Interviewer: A glutamate stands out among the aromatic and small side chains of this site. The target is the reverse transcriptase/retrotransposon-derived protein RNase H-like domain-containing protein from Austropuccinia psidii MF-1.

Its sequence: MTVDRVKAFDSLTEALTTAPLLLMPDFKLPFKLYIEASGDGLGAALHQAQIINDKSVEGPICFISRQIKPTEAIYGASQMACLCLVWALEKLNYFLEGCVFEVITDCTAVK

The starting nanobody: QWQLVESGGGLVQAGGSLRLSCTASGFDFSISYMGWYRQTAGNEREWVAFIFKGGSPYYADSVKGRFTISRDNAKNTVYLQMNSLKPEDTAVYYCAATPTGISPDDLNYYYWGQGTPVTVSS

Modelled complex:
Amino acid sequence: MTVDRVKAFDSLTEALTTAPLLLMPDFKLPFKLYIEASGDGLGAALHQAQIINDKSVEGPICFISRQIKPTEAIYGASQMACLCLVWALEKLNYFLEGCVFEVITDCTAVK
Amino acid sequence: QWQLVESGGGLVQAGGSLRLSCTASGFDFSISYMGWYRQTAGNEREWVAFIFKGGSPYYADSVKGRFTISRDNAKNTVYLQMNSLKPEDTAVYYCAATPTGISPDDLNYYYWGQGTPVTVSS
């Protein structure tokens, strides 16, 4: 057994014992996109409410982040929030293209 | 060696308050997205709140206005302040982390604590 196969086995075992709880996307249902723009970076969390056992349950689909570029460090709060939204929409286009979604943020300039 | 340790659960009367804590070790807390989930017997875990590494909090509709999530990166701790508690809030509460959220191409895992039970009596 090579070192690579031992690492693969250990990674599979860890994944089974730490069980990710990310939902599988249902493209027939609306998404919820939560965003944060801060001086340290941009963040987005994609959620969806799904009907599981006749109950609506909201949970995460994925999380993305990136660092602020030097040229972006001088942006004001409203510009940073808009930058964050555009970035998140571009990165999550696979999930959001042609789907209904709601953007959730504490920045009123984006709403 | 991930570890998330929840504390602060217990028995409380309806209308009362509790503050849950979750202390993290074995990963970089300051770059992690942190969240709280809860589970009643026979049901799926329900998202309650999460907080971005920069401190922006978000809540499930069922707890908005009553619960407050916060974080202290110096103490590697996330908190859930639960006010105006209802019997429907009775559950085991779990802390969750996504410790590798700084690259858009990384796969992220949620890791869980062992849970802290909360019982709200009427």
């Amino acid at each position: 057994m090579t070192v690579d196969r031992v690492k693969a086995f250990d990674s599979l075992t860890e994944a089974l014992t730490t069980a990710p709880l990310l939902l599988m996307p249902d493209f027939k249902l609306p998404f919820k996109l939560y965003i944060e723009a801060s001086g340290d970076g941009l963040g987005a969390a994609l959620h969806q409410a799904q009907i599981i056992n006749d109950k609506s349950v909201e949970g995460p689909i994925c999380f993305i982040s990136r660092q602020i570029k030097p040229t972006e460090a001088i942006y004001g709060a409203s510009q940073m929030a808009c930058l964050c939204l555009v970035w998140a929409l571009e990165k999550l286009n696979y999930f959001l293209e042609g789907c209904v979604f709601e953007v959730i943020t504490d920045c009123t300039a984006v709403k | 060696q991930w570890q998330l340790v929840e504390s602060g659960g217990g028995l409380v009367q309806a209308g009362g308050s509790l503050r849950l804590s979750c202390t993290a070790s074995g990963f970089d807390f300051s770059i992690s997205y942190m969240g709280w989930y809860r589970q009643t017997a026979g049901n799926e875990r329900e998202w309650v709140a999460f907080i971005f590494k920069g401190g922006s909090p978000y809540y499930a509709d069922s707890v908005k206005g009553r619960f407050t999530i916060s974080r202290d990166n110096a103490k590697n701790t996330v908190y859930l302040q639960m006010n105006s508690l209802k019997p429907e809030d009775t559950a085991v509460y779990y802390c969750a982390a996504t410790p590798t959220g700084i690259s858009p191409d990384d796969l992220n895992y949620y890791y869980w604590g062992q849970g802290t039970p909360v019982t709200v009596s009427s």

How do they meet?

Designer: Structures and outcomes here all come from computation, and none is measured. With each chain numbered sequentially, that glutamate is target E36, which hydrogen-bonds to binder G54, G55 and S56 in CDR2. The binder's CDR3 loop reaches target F63 and S65.

Interviewer: What does the binder change F52T do?

Designer: It is predicted to bind far worse than the start. Binder F52, in CDR2, lies against target strand residues Y34, I35, E36, G43 and A44. Threonine probably cannot cover that surface, and no reliable pose emerges.

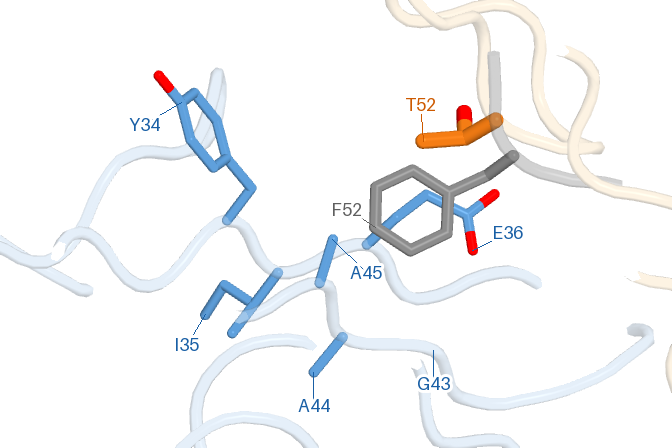
F52T beside target Y34, E36 and A44, with the old side chain gray, the new one orange and target residues blue. The close-ups each come from a single predicted structure, whose polar contacts are dashed; only those that persist from model to model count as bonds in the text.

Interviewer: And P99L, in CDR3?

Designer: Predicted affinity rises, making this the running best. Neither side chain touches the target steadily. The pose shifts and binder Y58 loses its hydrogen bond to the target I35 backbone, so the contacts don't explain the gain.

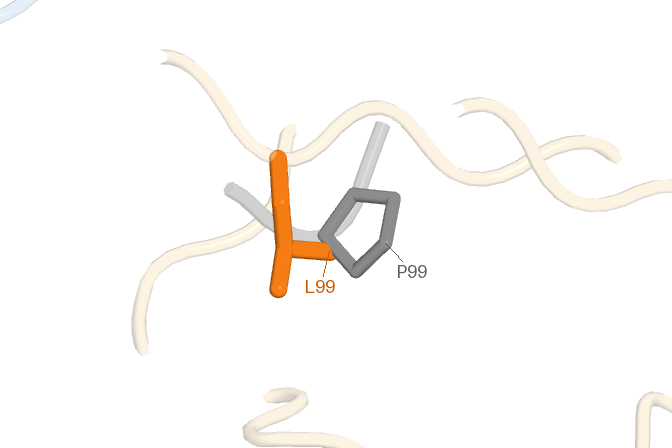
P99L, with no target residue close enough to draw.

Interviewer: What about N108L?

Designer: It is predicted to weaken binding greatly. Binder N108, in CDR3, hydrogen-bonds to the backbone of target F63. Leucine makes no lasting contact and the pose moves, plausibly because it lacks the amide for that bond.

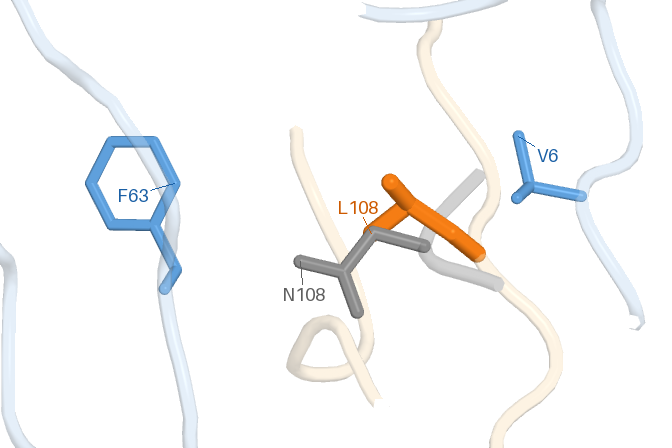
N108L near target V6 and F63.

Interviewer: How does P104G fare?

Designer: This variant is predicted to bind better, so P104G joins P99L. Neither the old proline nor the glycine has a steady contact here, but the pose shifts and binder T100 settles against target S65. Glycine's flexibility may let CDR3 rearrange.

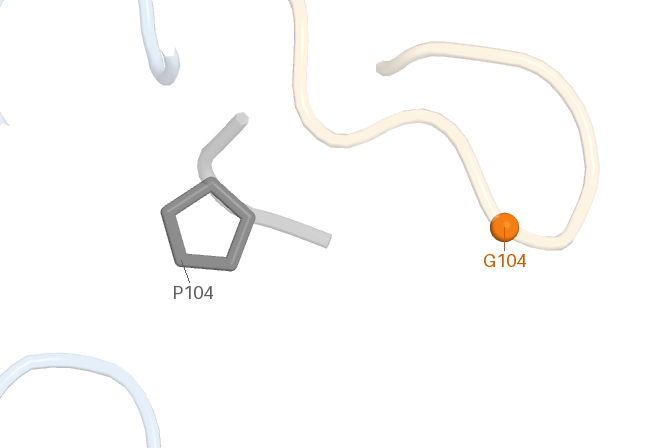
P104G, with the old binder laid onto the new pose and no target residue close enough to draw.

Interviewer: What happens with Y110K?

Designer: Predicted affinity falls sharply. This CDR3 tyrosine rests on target loop residues L21 and L22, while lysine finds no stable partner. Losing that hydrophobic packing is the likely cost.

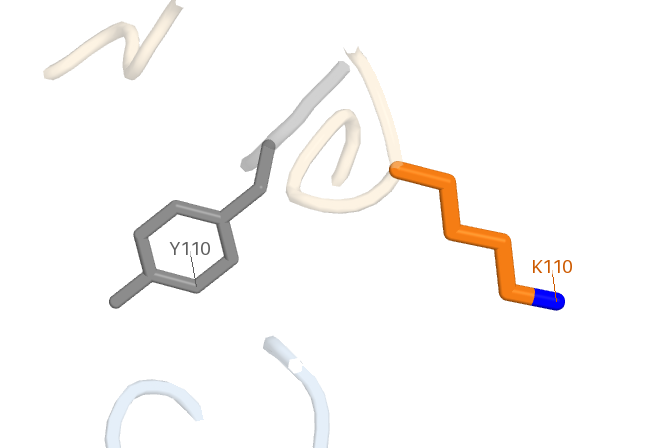
Y110K, with the old binder overlaid on the new pose and no target residue within drawing range.

Interviewer: And Y109L, next door?

Designer: The predicted effect is about neutral, and the tyrosine stays. Its contact with target A15 disappears, and in the shifted pose binder T100 and N108 lose packing against target S65 and F63. Binder Y33, Y37 and K53 pick up target A44, P60 and D40, respectively, which may compensate.

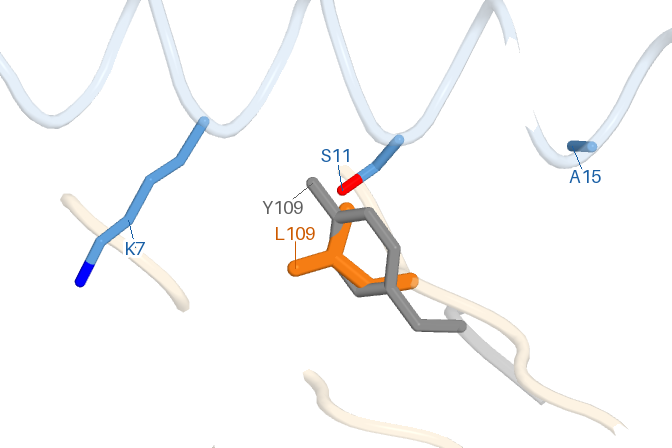
Y109L near target K7, S11 and A15.

Interviewer: What does Y58D do, in CDR2?

Designer: It is predicted to bind much worse. Binder Y58 lies against target Y34, I104 and T105 and hydrogen-bonds to the target D106 backbone. Short, charged aspartate seems unsuited to either job, and the binder can't be placed with confidence.

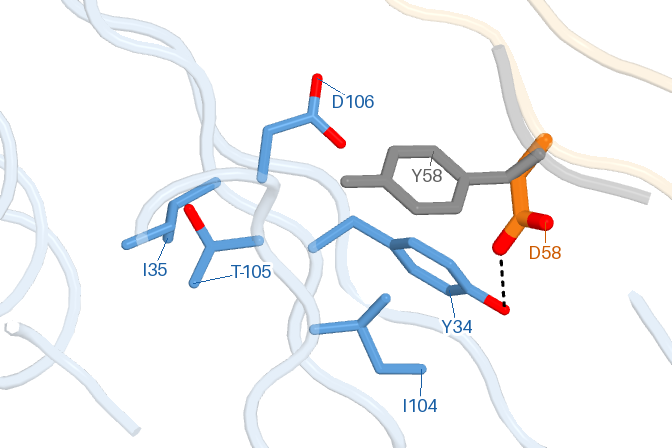
Y58D among target Y34, I104, T105 and D106.

Interviewer: How about F52P?

Designer: The predicted effect is strongly negative. The ring spanning target Y34 to E36, G43 and A44 is gone, leaving no dependable pose. Proline has little reach and may also distort CDR2.

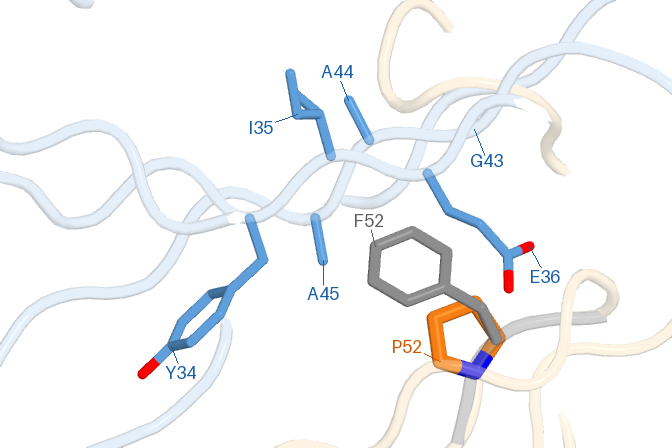
F52P laid onto the earlier pose, beside target Y34, E36 and A44.

Interviewer: And T98N, in CDR3?

Designer: It is predicted to weaken binding. Threonine sits against target F63, which asparagine only grazes. The pose shifts, costing binder T100 its packing on target F63 and I64, and binder Y58 its bond to target D106. New contacts with target P60, D40 and P20 apparently don't make up for that.

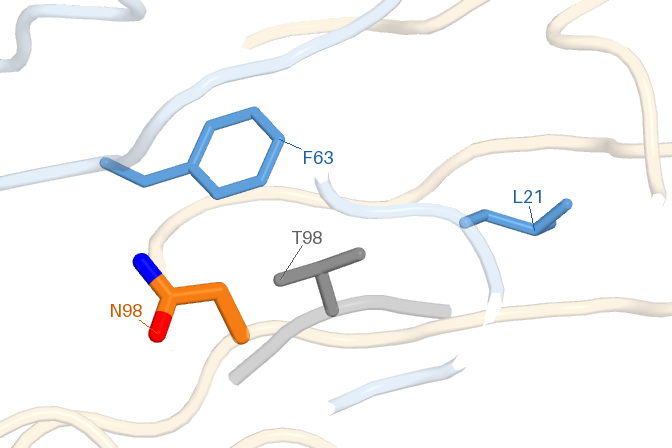
T98N near target L21 and F63.

Interviewer: What comes of K53P?

Designer: It is predicted to strengthen binding, and joins P99L and P104G in the running best. Lysine's hydrogen bond to target S65 gives way to a glancing contact with target E36. Binder D106 also loses its salt bridge to target K91, and binder N108 its packing on target F63. These losses don't explain the gain, though proline might steady CDR2.

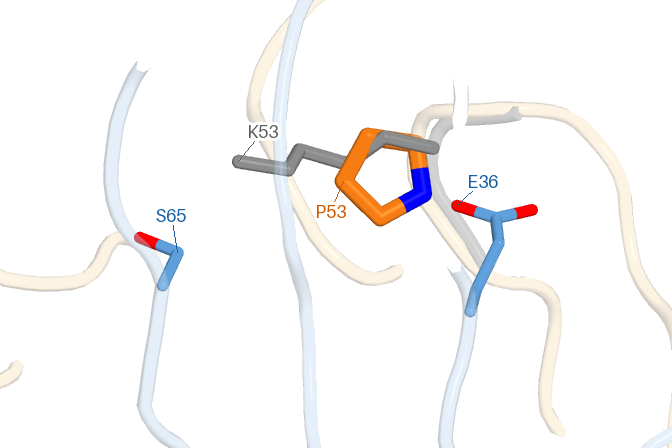
K53P near target E36 and S65.

Interviewer: What about F52H?

Designer: Predicted affinity falls steeply. Phenylalanine's fit over the target strands around E36 and A44 gives way to an uncertain pose. Histidine is aromatic too, but perhaps too small and polar for this patch.

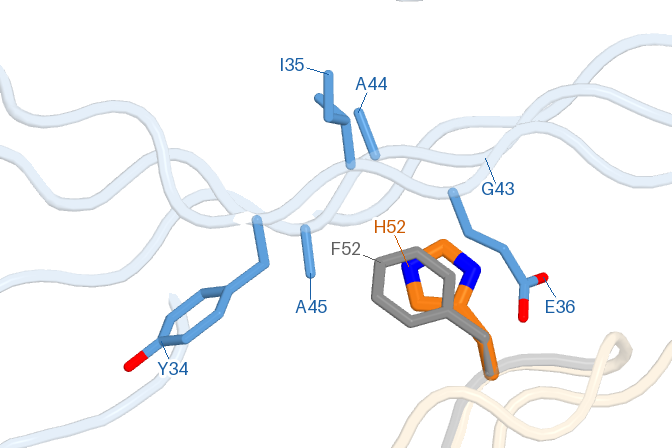
F52H laid onto the earlier pose, beside target Y34, E36 and A44.

Interviewer: And G55R?

Designer: This variant is predicted to bind far worse. The backbone hydrogen bond to target E36 survives, although binder W112 loses its bond to the target A19 backbone. The contacts hardly explain so large a drop; the CDR2 turn may need a shape that glycine adopts easily.

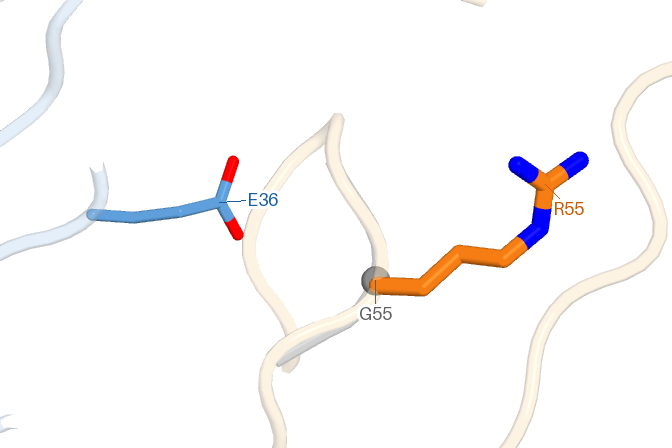
G55R beside target E36.

Interviewer: How does T98K compare with the running best?

Designer: It is predicted to weaken binding severely. Lysine still lies against target F63, and binder Y58 gains contact with target T105, but binder N108 loses its hydrogen bond to the F63 backbone. The longer side chain may disturb that bond.

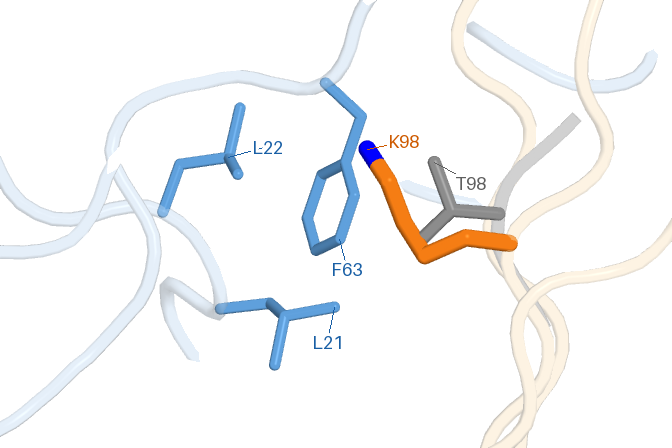
T98K near target L21, L22 and F63.

Interviewer: What does Y110R do?

Designer: Predicted affinity is about unchanged, so the running best stands. Arginine keeps tyrosine's contact with target L22. Binder W112 loses its bond to target A19, while binder R45 and N108 gain packing on target L21 and F63, and the salt bridge to target K91 returns. Arginine's flat end may mimic a ring better than lysine can, though Y110K comes before K53P.

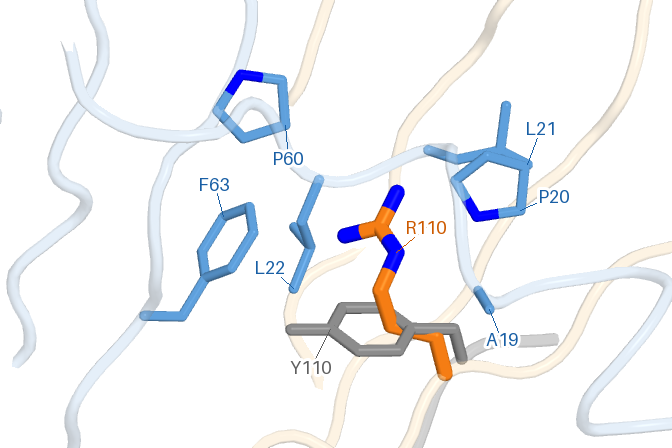
Y110R near target L21, L22, P60 and F63.

Interviewer: And F52E?

Designer: The predicted effect is heavily negative. Phenylalanine's packing across the target strands is lost, and no convincing pose remains. Glutamate would probably bury a negative charge beside target E36.

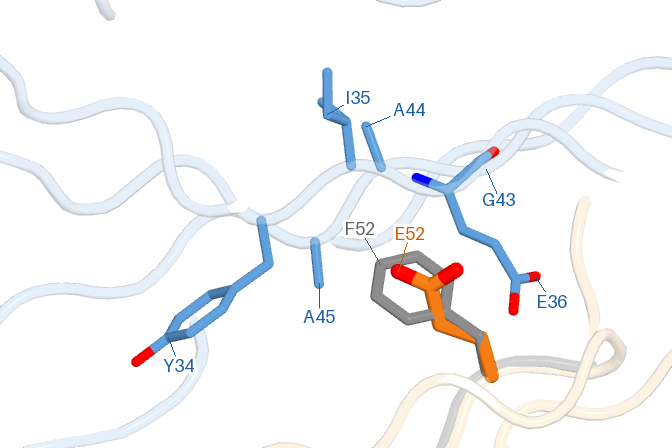
F52E laid onto the earlier pose, beside target Y34, E36 and A44.

Interviewer: What about Y110L?

Designer: It is predicted to bind worse. Leucine still touches target L22, but the pose shifts. Hydrophobicity alone seems insufficient, and the reach and flatness shared by tyrosine and arginine may matter.

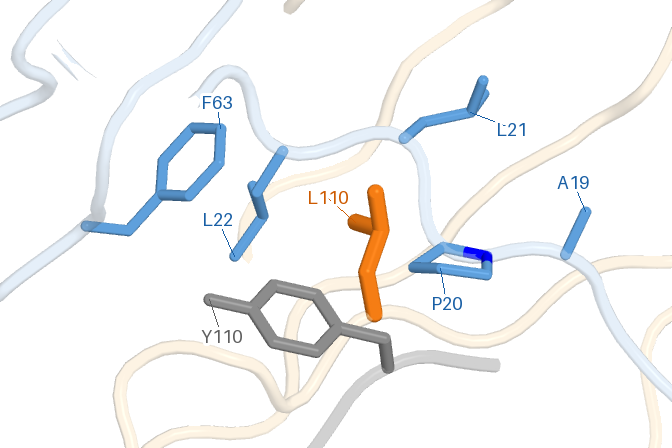
Y110L near target L21, L22 and F63.

Interviewer: Which design is best overall?

Designer: The one carrying K53P, P99L and P104G, which is predicted to bind far better than the start, with a confidently modelled interface.

Its sequence: QWQLVESGGGLVQAGGSLRLSCTASGFDFSISYMGWYRQTAGNEREWVAFIFPGGSPYYADSVKGRFTISRDNAKNTVYLQMNSLKPEDTAVYYCAATLTGISGDDLNYYYWGQGTPVTVSS

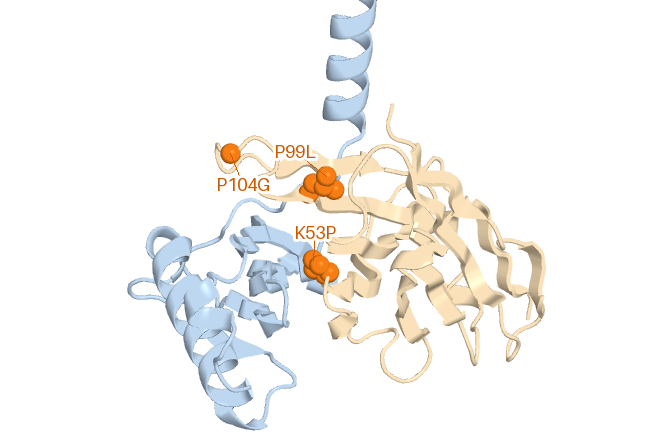
The final complex, with the target pale blue, the binder pale orange and side chains that differ from the start as orange spheres.

Interviewer: So what does this target want from a binder?

Designer: The predictions favor large aromatics in CDR2: binder F52 over the strands around target E36, and binder Y58 against target Y34 and I104. They also favor glycine at binder position 55, in the turn that hydrogen-bonds to target E36.

Around target F63, they favor compact binder T98 for packing and binder N108 for its bond to the backbone. Against target L22, binder position 110 does best with a long, flat-ended side chain, tyrosine or arginine. Binder P53, L99 and G104 are favored with little direct contact, possibly through loop shape.

In the binder, the predictions argue against small or polar residues at 52, aspartate at 58, arginine at 55, asparagine or lysine at 98, leucine at 108, and lysine or leucine at 110.